Interviewer: The target is the Veg protein from Fructilactobacillus: MNLPDIKSWIKGHLGSDIKVTEQAGRKRTNEYEGVLSEVFPAVFIVDLESNEQPAQASFTYSKILTEDIEVTFINKD

The starting antibody Fv is: VH: EVKLLESGGGLVKPGGSLKLSCTASGIILSKQRMSWVRQIPEKRLEWVASIYIRGRTYYPDSVAGRFTISRDNVRNILYLQMSSLRSEDTALYYCARGLALDYWGQGTLVTVSS VL: DIVMTQAAFSNPVTLGTSASISCRSTKSLLLDDDFTFLYWYLQKPGQSPQLLIYQEDDQESGVPNRFSSSGSGTDFTLRISRVEAEDVGVYYCAQSLELPYTFGGGTKLEIK

Where do they meet?

Designer: On the target's strands around V35 to E38, V43 to D47 and Q56 to T60, plus adjoining loops. The heavy chain faces acidic D17, E38 and D47, and both chains reach hydrophobic F40, I45 and P54. Numbering is sequential along each chain; residues marked heavy or light are the antibody's, and the rest are the target's. All structures and binding effects here are computed, not measured.

Interviewer: The first design combines heavy Y58W and heavy L99I. The tyrosine rests on P54; the leucine touches E38, F40 and I45, with a backbone hydrogen bond to E38.

Designer: It is predicted to bind more tightly and becomes the incumbent. Tryptophan extends across E52, Q53 and P54, while isoleucine keeps the leucine's contacts and adds S37. Heavy R33 loses a hydrogen bond to Q56. Broader coverage probably helps, though the changes share the credit.

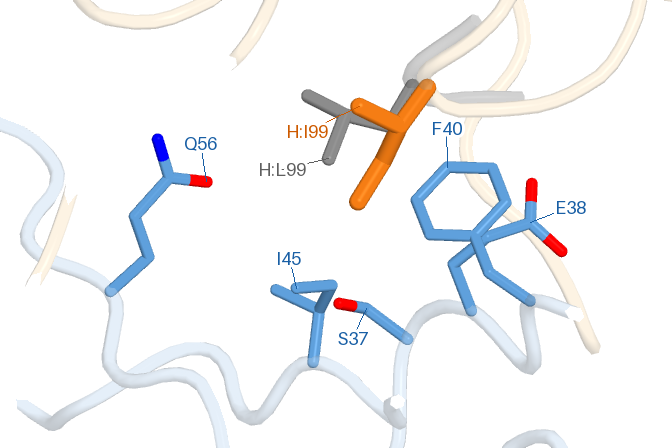
Heavy L99I near S37, E38, F40 and I45, with the old side chain gray, the new one orange and target residues blue. In every panel, a dashed line is a polar contact in that particular model; some don't hold up in repeat predictions, and the text doesn't count them.

Interviewer: From there, what about heavy R97T, heavy G98R and light Y54F? Heavy R97 forms a salt bridge with E38, heavy G98 grazes it, and light Y54, a framework residue, lies against F40 and P41.

Designer: Predicted binding is sharply reduced. The new arginine takes over the E38 bridge, but the phenylalanine misses P41 and heavy A100 leaves F40. Moving the charge may distort CDR-H3.

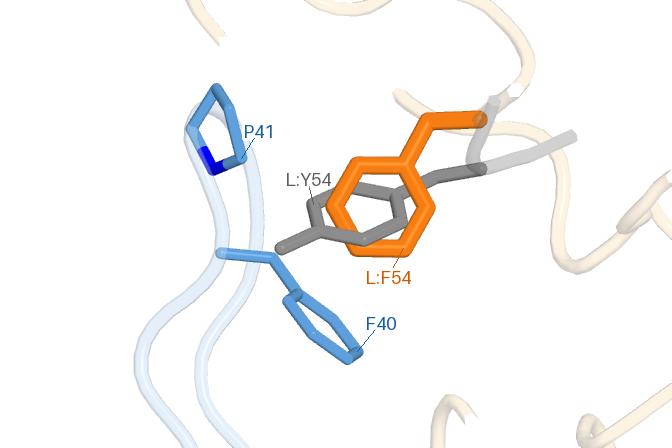
Light Y54F beside F40 and P41.

Interviewer: Heavy Y52 lies against D47 and P54, and light L97 makes a backbone hydrogen bond to Q56. How do heavy Y52K and light L97I fare?

Designer: They are predicted to diminish binding greatly. Lysine pairs with D47 but gives up P54, and isoleucine only brushes Q56. The new salt bridge apparently cannot repay those losses.

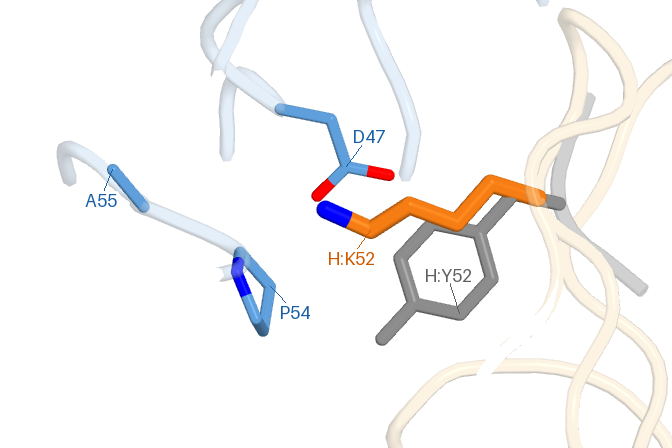
Heavy Y52K with D47, P54 and A55.

Interviewer: And heavy Y52E alone, replacing that same ring over D47 and P54?

Designer: It is predicted to bind more weakly. Glutamate loses the ring's packing and puts a negative charge near D47, where repulsion is likely.

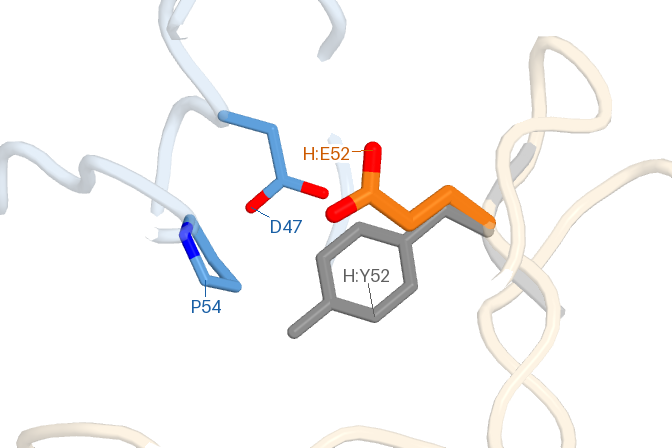
Heavy Y52E near D47 and P54.

Interviewer: Next come heavy Y52F at that spot and heavy I99L, reverting the isoleucine that touches S37, E38, F40 and I45.

Designer: Predicted binding is essentially unchanged, so the incumbent stays. Phenylalanine keeps both D47 and P54, and leucine loses only S37. Unless the effects cancel, the hydroxyl is dispensable, and the earlier gain may owe more to the tryptophan.

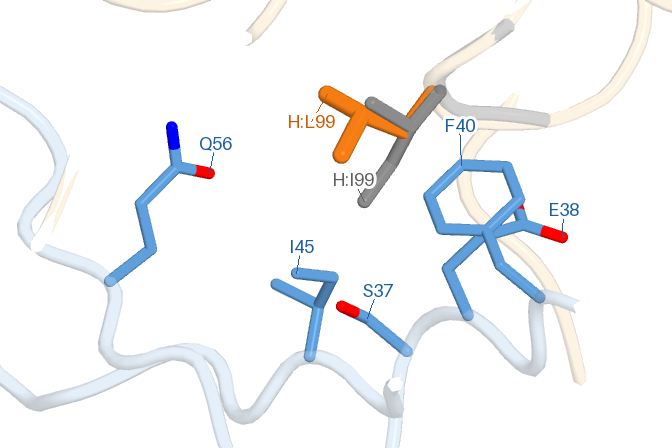
Heavy I99L among S37, E38, F40 and I45.

Interviewer: Heavy R54 bridges D17 and E49, hydrogen-bonds to the G34 backbone and touches V35. Light D32 skims A57 and S58, and light L99 meets P54. What if all become serine: heavy R54S, light D32S and light L99S?

Designer: That design is much less likely to bind, by the model. The light serines still reach S58 and P54, but heavy S54 has no stable contact. Losing the arginine's network is the likeliest cause.

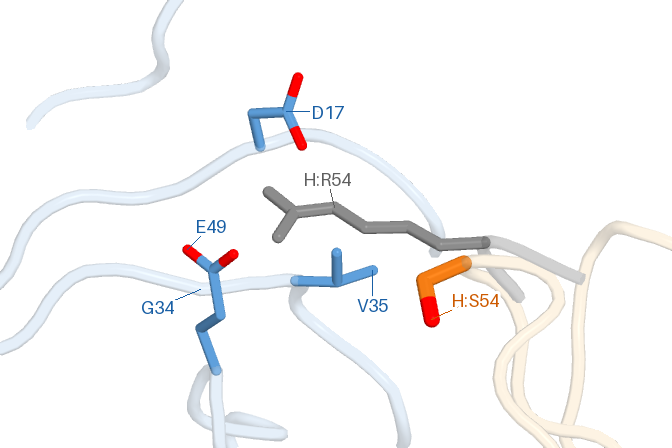
Heavy R54S with D17, G34, V35 and E49.

Interviewer: What does heavy W58R do, where tryptophan covers E52, Q53 and P54?

Designer: It is predicted to diminish binding severely. Arginine retains only P54 and forms no bridge to E52, while heavy R56 loses its hydrogen bond to the N51 backbone. This loop seems to suit a broad ring better than a charge.

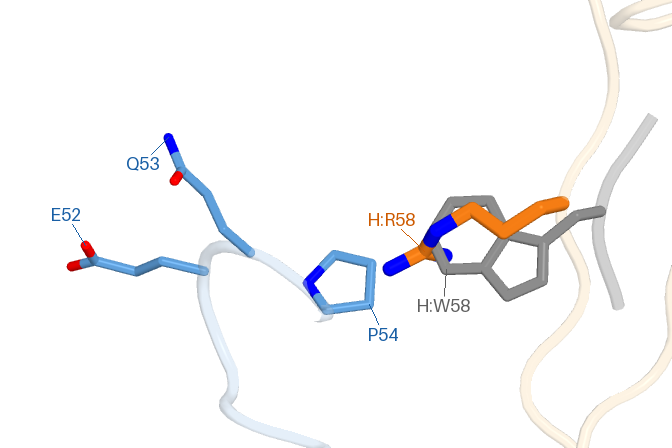
Heavy W58R beside E52, Q53 and P54.

Interviewer: Consider heavy R33G, heavy I53E and heavy G98T. The arginine pairs with D47, the isoleucine nestles against G15, V35 and S37, and the glycine just reaches E38.

Designer: Predicted binding is greatly reduced, and the model finds no reliable placement for the antibody. Removing a positive charge and adding a negative one plausibly suits this acidic face poorly, but no single change can be blamed.

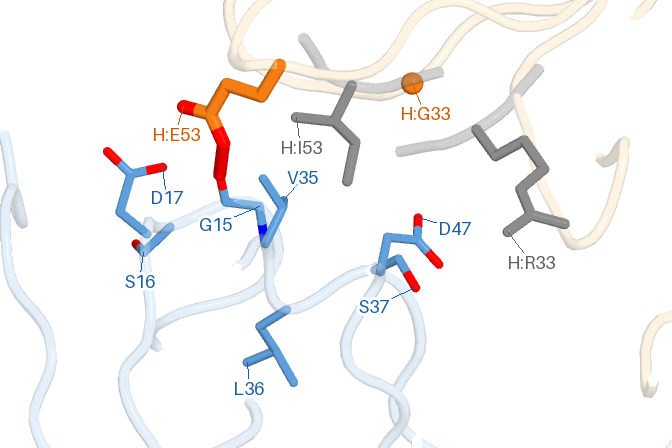
Heavy I53E and heavy R33G with G15, D17, V35, S37 and D47.

Interviewer: Light S96 hydrogen-bonds to Q56 through its backbone. What happens with light S96N?

Designer: The design is predicted to bind more weakly. That bond survives, but heavy R97 loses its bridge to E38. The larger side chain may shift neighboring loops; local contacts do not explain the result.

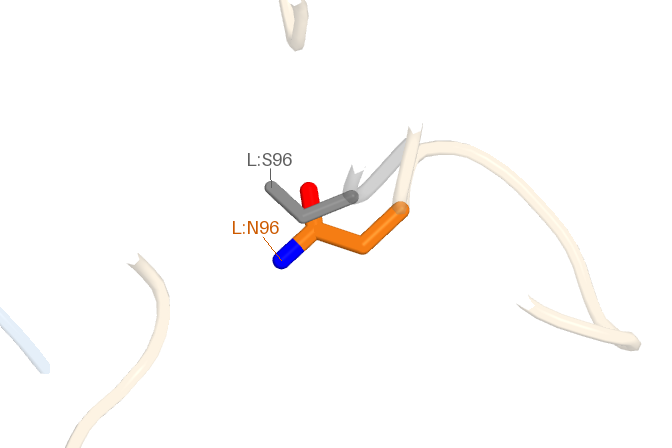
Light S96N, with no target residue near enough to show.

Interviewer: Take heavy R54Y alone, replacing the arginine that engages D17, E49, G34 and V35.

Designer: It is far less likely to bind, by the model. Tyrosine leans on V35 and E49, but the salt bridges and the G34 hydrogen bond vanish. Bulk apparently cannot replace a positive charge between these acids.

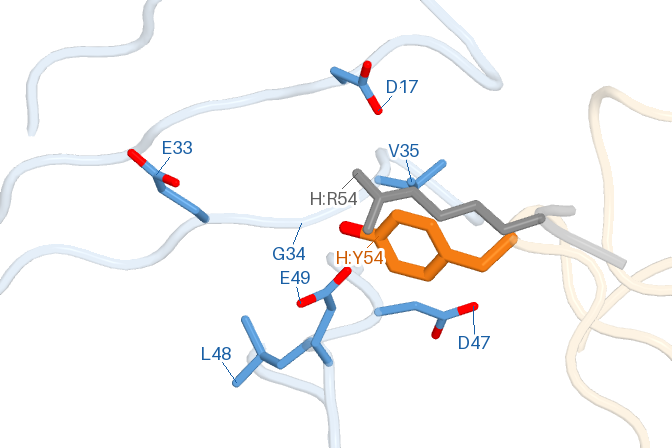
Heavy R54Y among D17, G34, V35 and E49.

Interviewer: How about heavy R33P, heavy Y52D and light F35V? The heavy residues both meet D47, the tyrosine also P54, and the phenylalanine sits against F40, V43 and I45.

Designer: They are predicted to diminish binding drastically, leaving no trustworthy arrangement to inspect. D47 would lose its partner and face another acid, and valine offers less hydrophobic surface. Any of these could contribute.

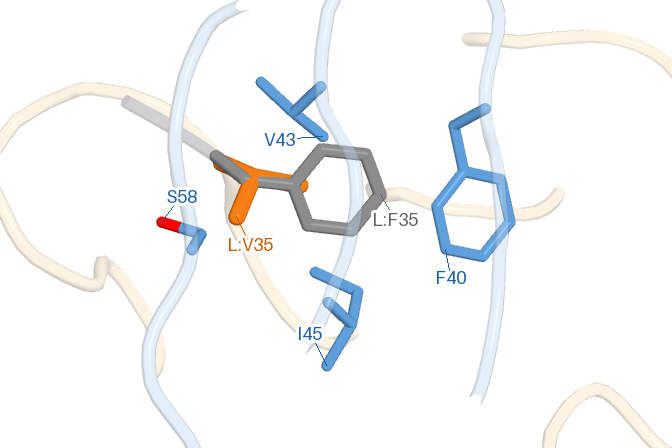
Light F35V with F40, V43, I45 and S58.

Interviewer: Another design has heavy R33N, heavy A100D and light L31F. The original residues contact D47, F40, and Q56 with A57, respectively.

Designer: It is predicted to bind far more weakly, again without a dependable pose. Aspartate would be a poor neighbor for F40, and asparagine cannot form a salt bridge. Each design that replaces heavy R33 loses its pose, although that change never comes alone.

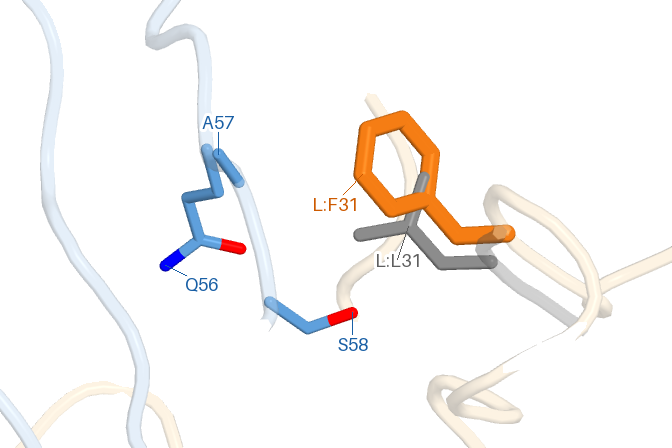
Light L31F near Q56, A57 and S58.

Interviewer: What about light L99V, where leucine touches P54?

Designer: It is predicted to boost binding and becomes the incumbent. Valine keeps P54, and its backbone hydrogen-bonds to Q53, a bond the starting design has but the previous incumbent lacks. A compact hydrophobic side chain may let CDR-L3 settle closer.

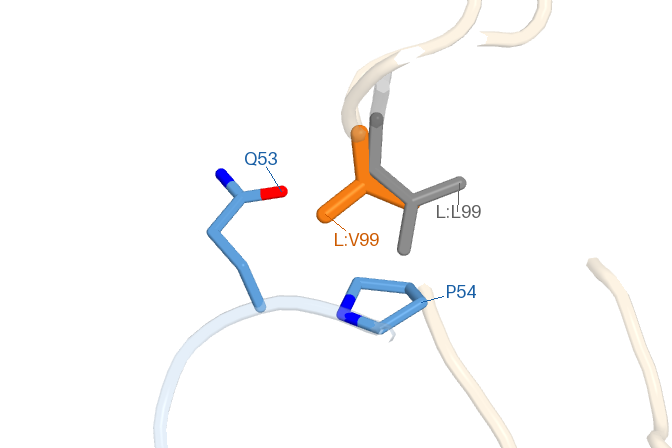
Light L99V beside Q53 and P54.

Interviewer: On that incumbent, what does light S96K do to the serine whose backbone bonds to Q56?

Designer: Predicted binding is strongly reduced. As with asparagine, the backbone bond persists while heavy R97 loses E38. Both results suggest little room here, though the contacts leave the size of this drop unexplained.

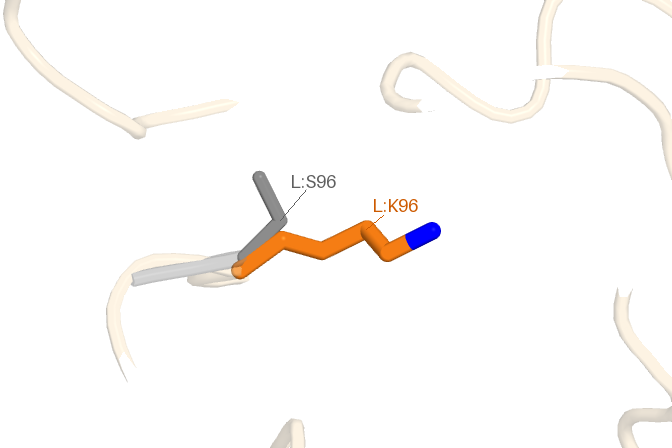
Light S96K, with no target residue within drawing range.

Interviewer: Now heavy I53Q, heavy W58M and light V99M. The isoleucine covers G15, V35 and S37, the tryptophan E52 to P54, and the valine Q53 and P54.

Designer: This design is less likely to bind, by the model. Glutamine gains a hydrogen bond to the S37 backbone but loses G15. Heavy M58 holds only P54, light M99 makes no lasting contact, and the bridges to E49 and E38 go. Those losses probably outweigh the new bond.

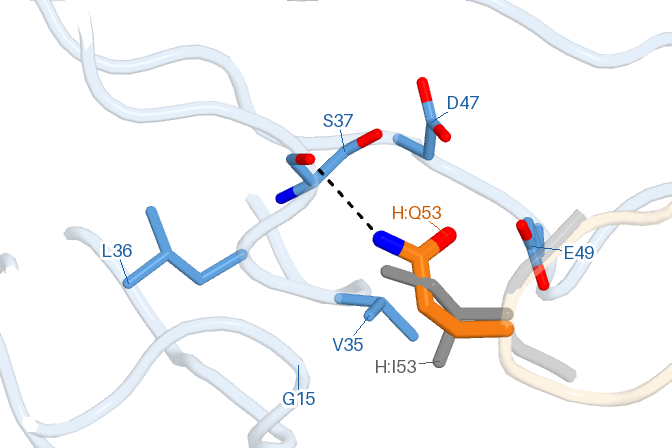
Heavy I53Q with G15, V35, L36 and S37.

Interviewer: What of heavy I53M, heavy R54Q and light Y54H? These replace the isoleucine over G15, V35 and S37, the arginine between D17 and E49, and the tyrosine against F40 and P41.

Designer: It is predicted to bind much more weakly. Methionine and histidine preserve their predecessors' contacts, whereas glutamine keeps only V35. That points to the missing arginine, consistent with the serine and tyrosine results.

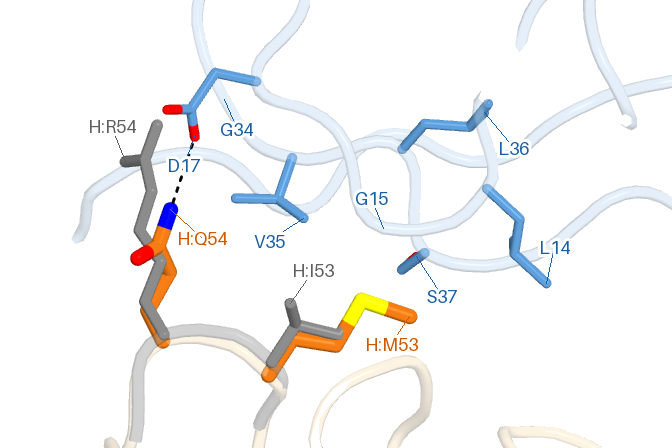
Heavy I53M and heavy R54Q with G15, D17, G34, V35 and S37.

Interviewer: And heavy Y52F, light D33S and light F35Y? The tyrosine meets D47 and P54, the aspartate has no consistent partner, and the phenylalanine touches F40, V43 and I45.

Designer: Predicted binding is improved, making this the incumbent. Both rings keep their contacts, and the serine stays unengaged. Light D34 gains S58, while light F37 leaves I45 and light S96 and L97 lose their backbone bonds to Q56. The contacts offer no clear explanation, though shedding a negative charge near an acidic target may help.

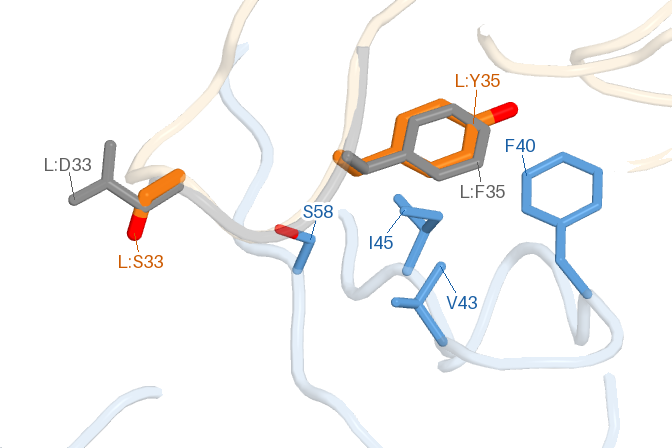
Light F35Y and light D33S with F40, V43, I45 and S58.

Interviewer: Which design is best overall?

Designer: That one, carrying heavy Y52F, Y58W and L99I with light D33S, F35Y and L99V. It is predicted to bind far more tightly than the start, with a confidently modelled interface.

Its sequence is: VH: EVKLLESGGGLVKPGGSLKLSCTASGIILSKQRMSWVRQIPEKRLEWVASIFIRGRTWYPDSVAGRFTISRDNVRNILYLQMSSLRSEDTALYYCARGIALDYWGQGTLVTVSS VL: DIVMTQAAFSNPVTLGTSASISCRSTKSLLLDSDYTFLYWYLQKPGQSPQLLIYQEDDQESGVPNRFSSSGSGTDFTLRISRVEAEDVGVYYCAQSLEVPYTFGGGTKLEIK

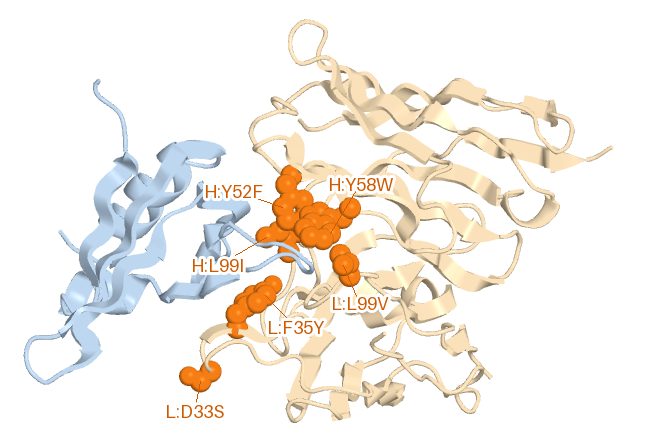
The final complex, with the target pale blue, the binder pale orange and side chains differing from the start as orange spheres.

Interviewer: So what does this target want from a binder?

Designer: The predictions favor arginines facing its acids: heavy R54 at D17 and E49 most clearly, with heavy R33 at D47 and heavy R97 at E38. Around P54, they favor a phenylalanine or tyrosine at heavy 52, tryptophan at heavy 58 and a compact valine at light 99. The F40, P41, V43 and I45 patch suits aromatic rings at light 35 and 54, alongside isoleucine or leucine at heavy 99 and alanine at heavy 100. Heavy 53 appears to suit a hydrophobic side chain over V35.

They disfavor removing those arginines, placing an acid beside D47, enlarging light S96, and trading the rings at heavy 52 or 58 for charged side chains, even where a new salt bridge looks available.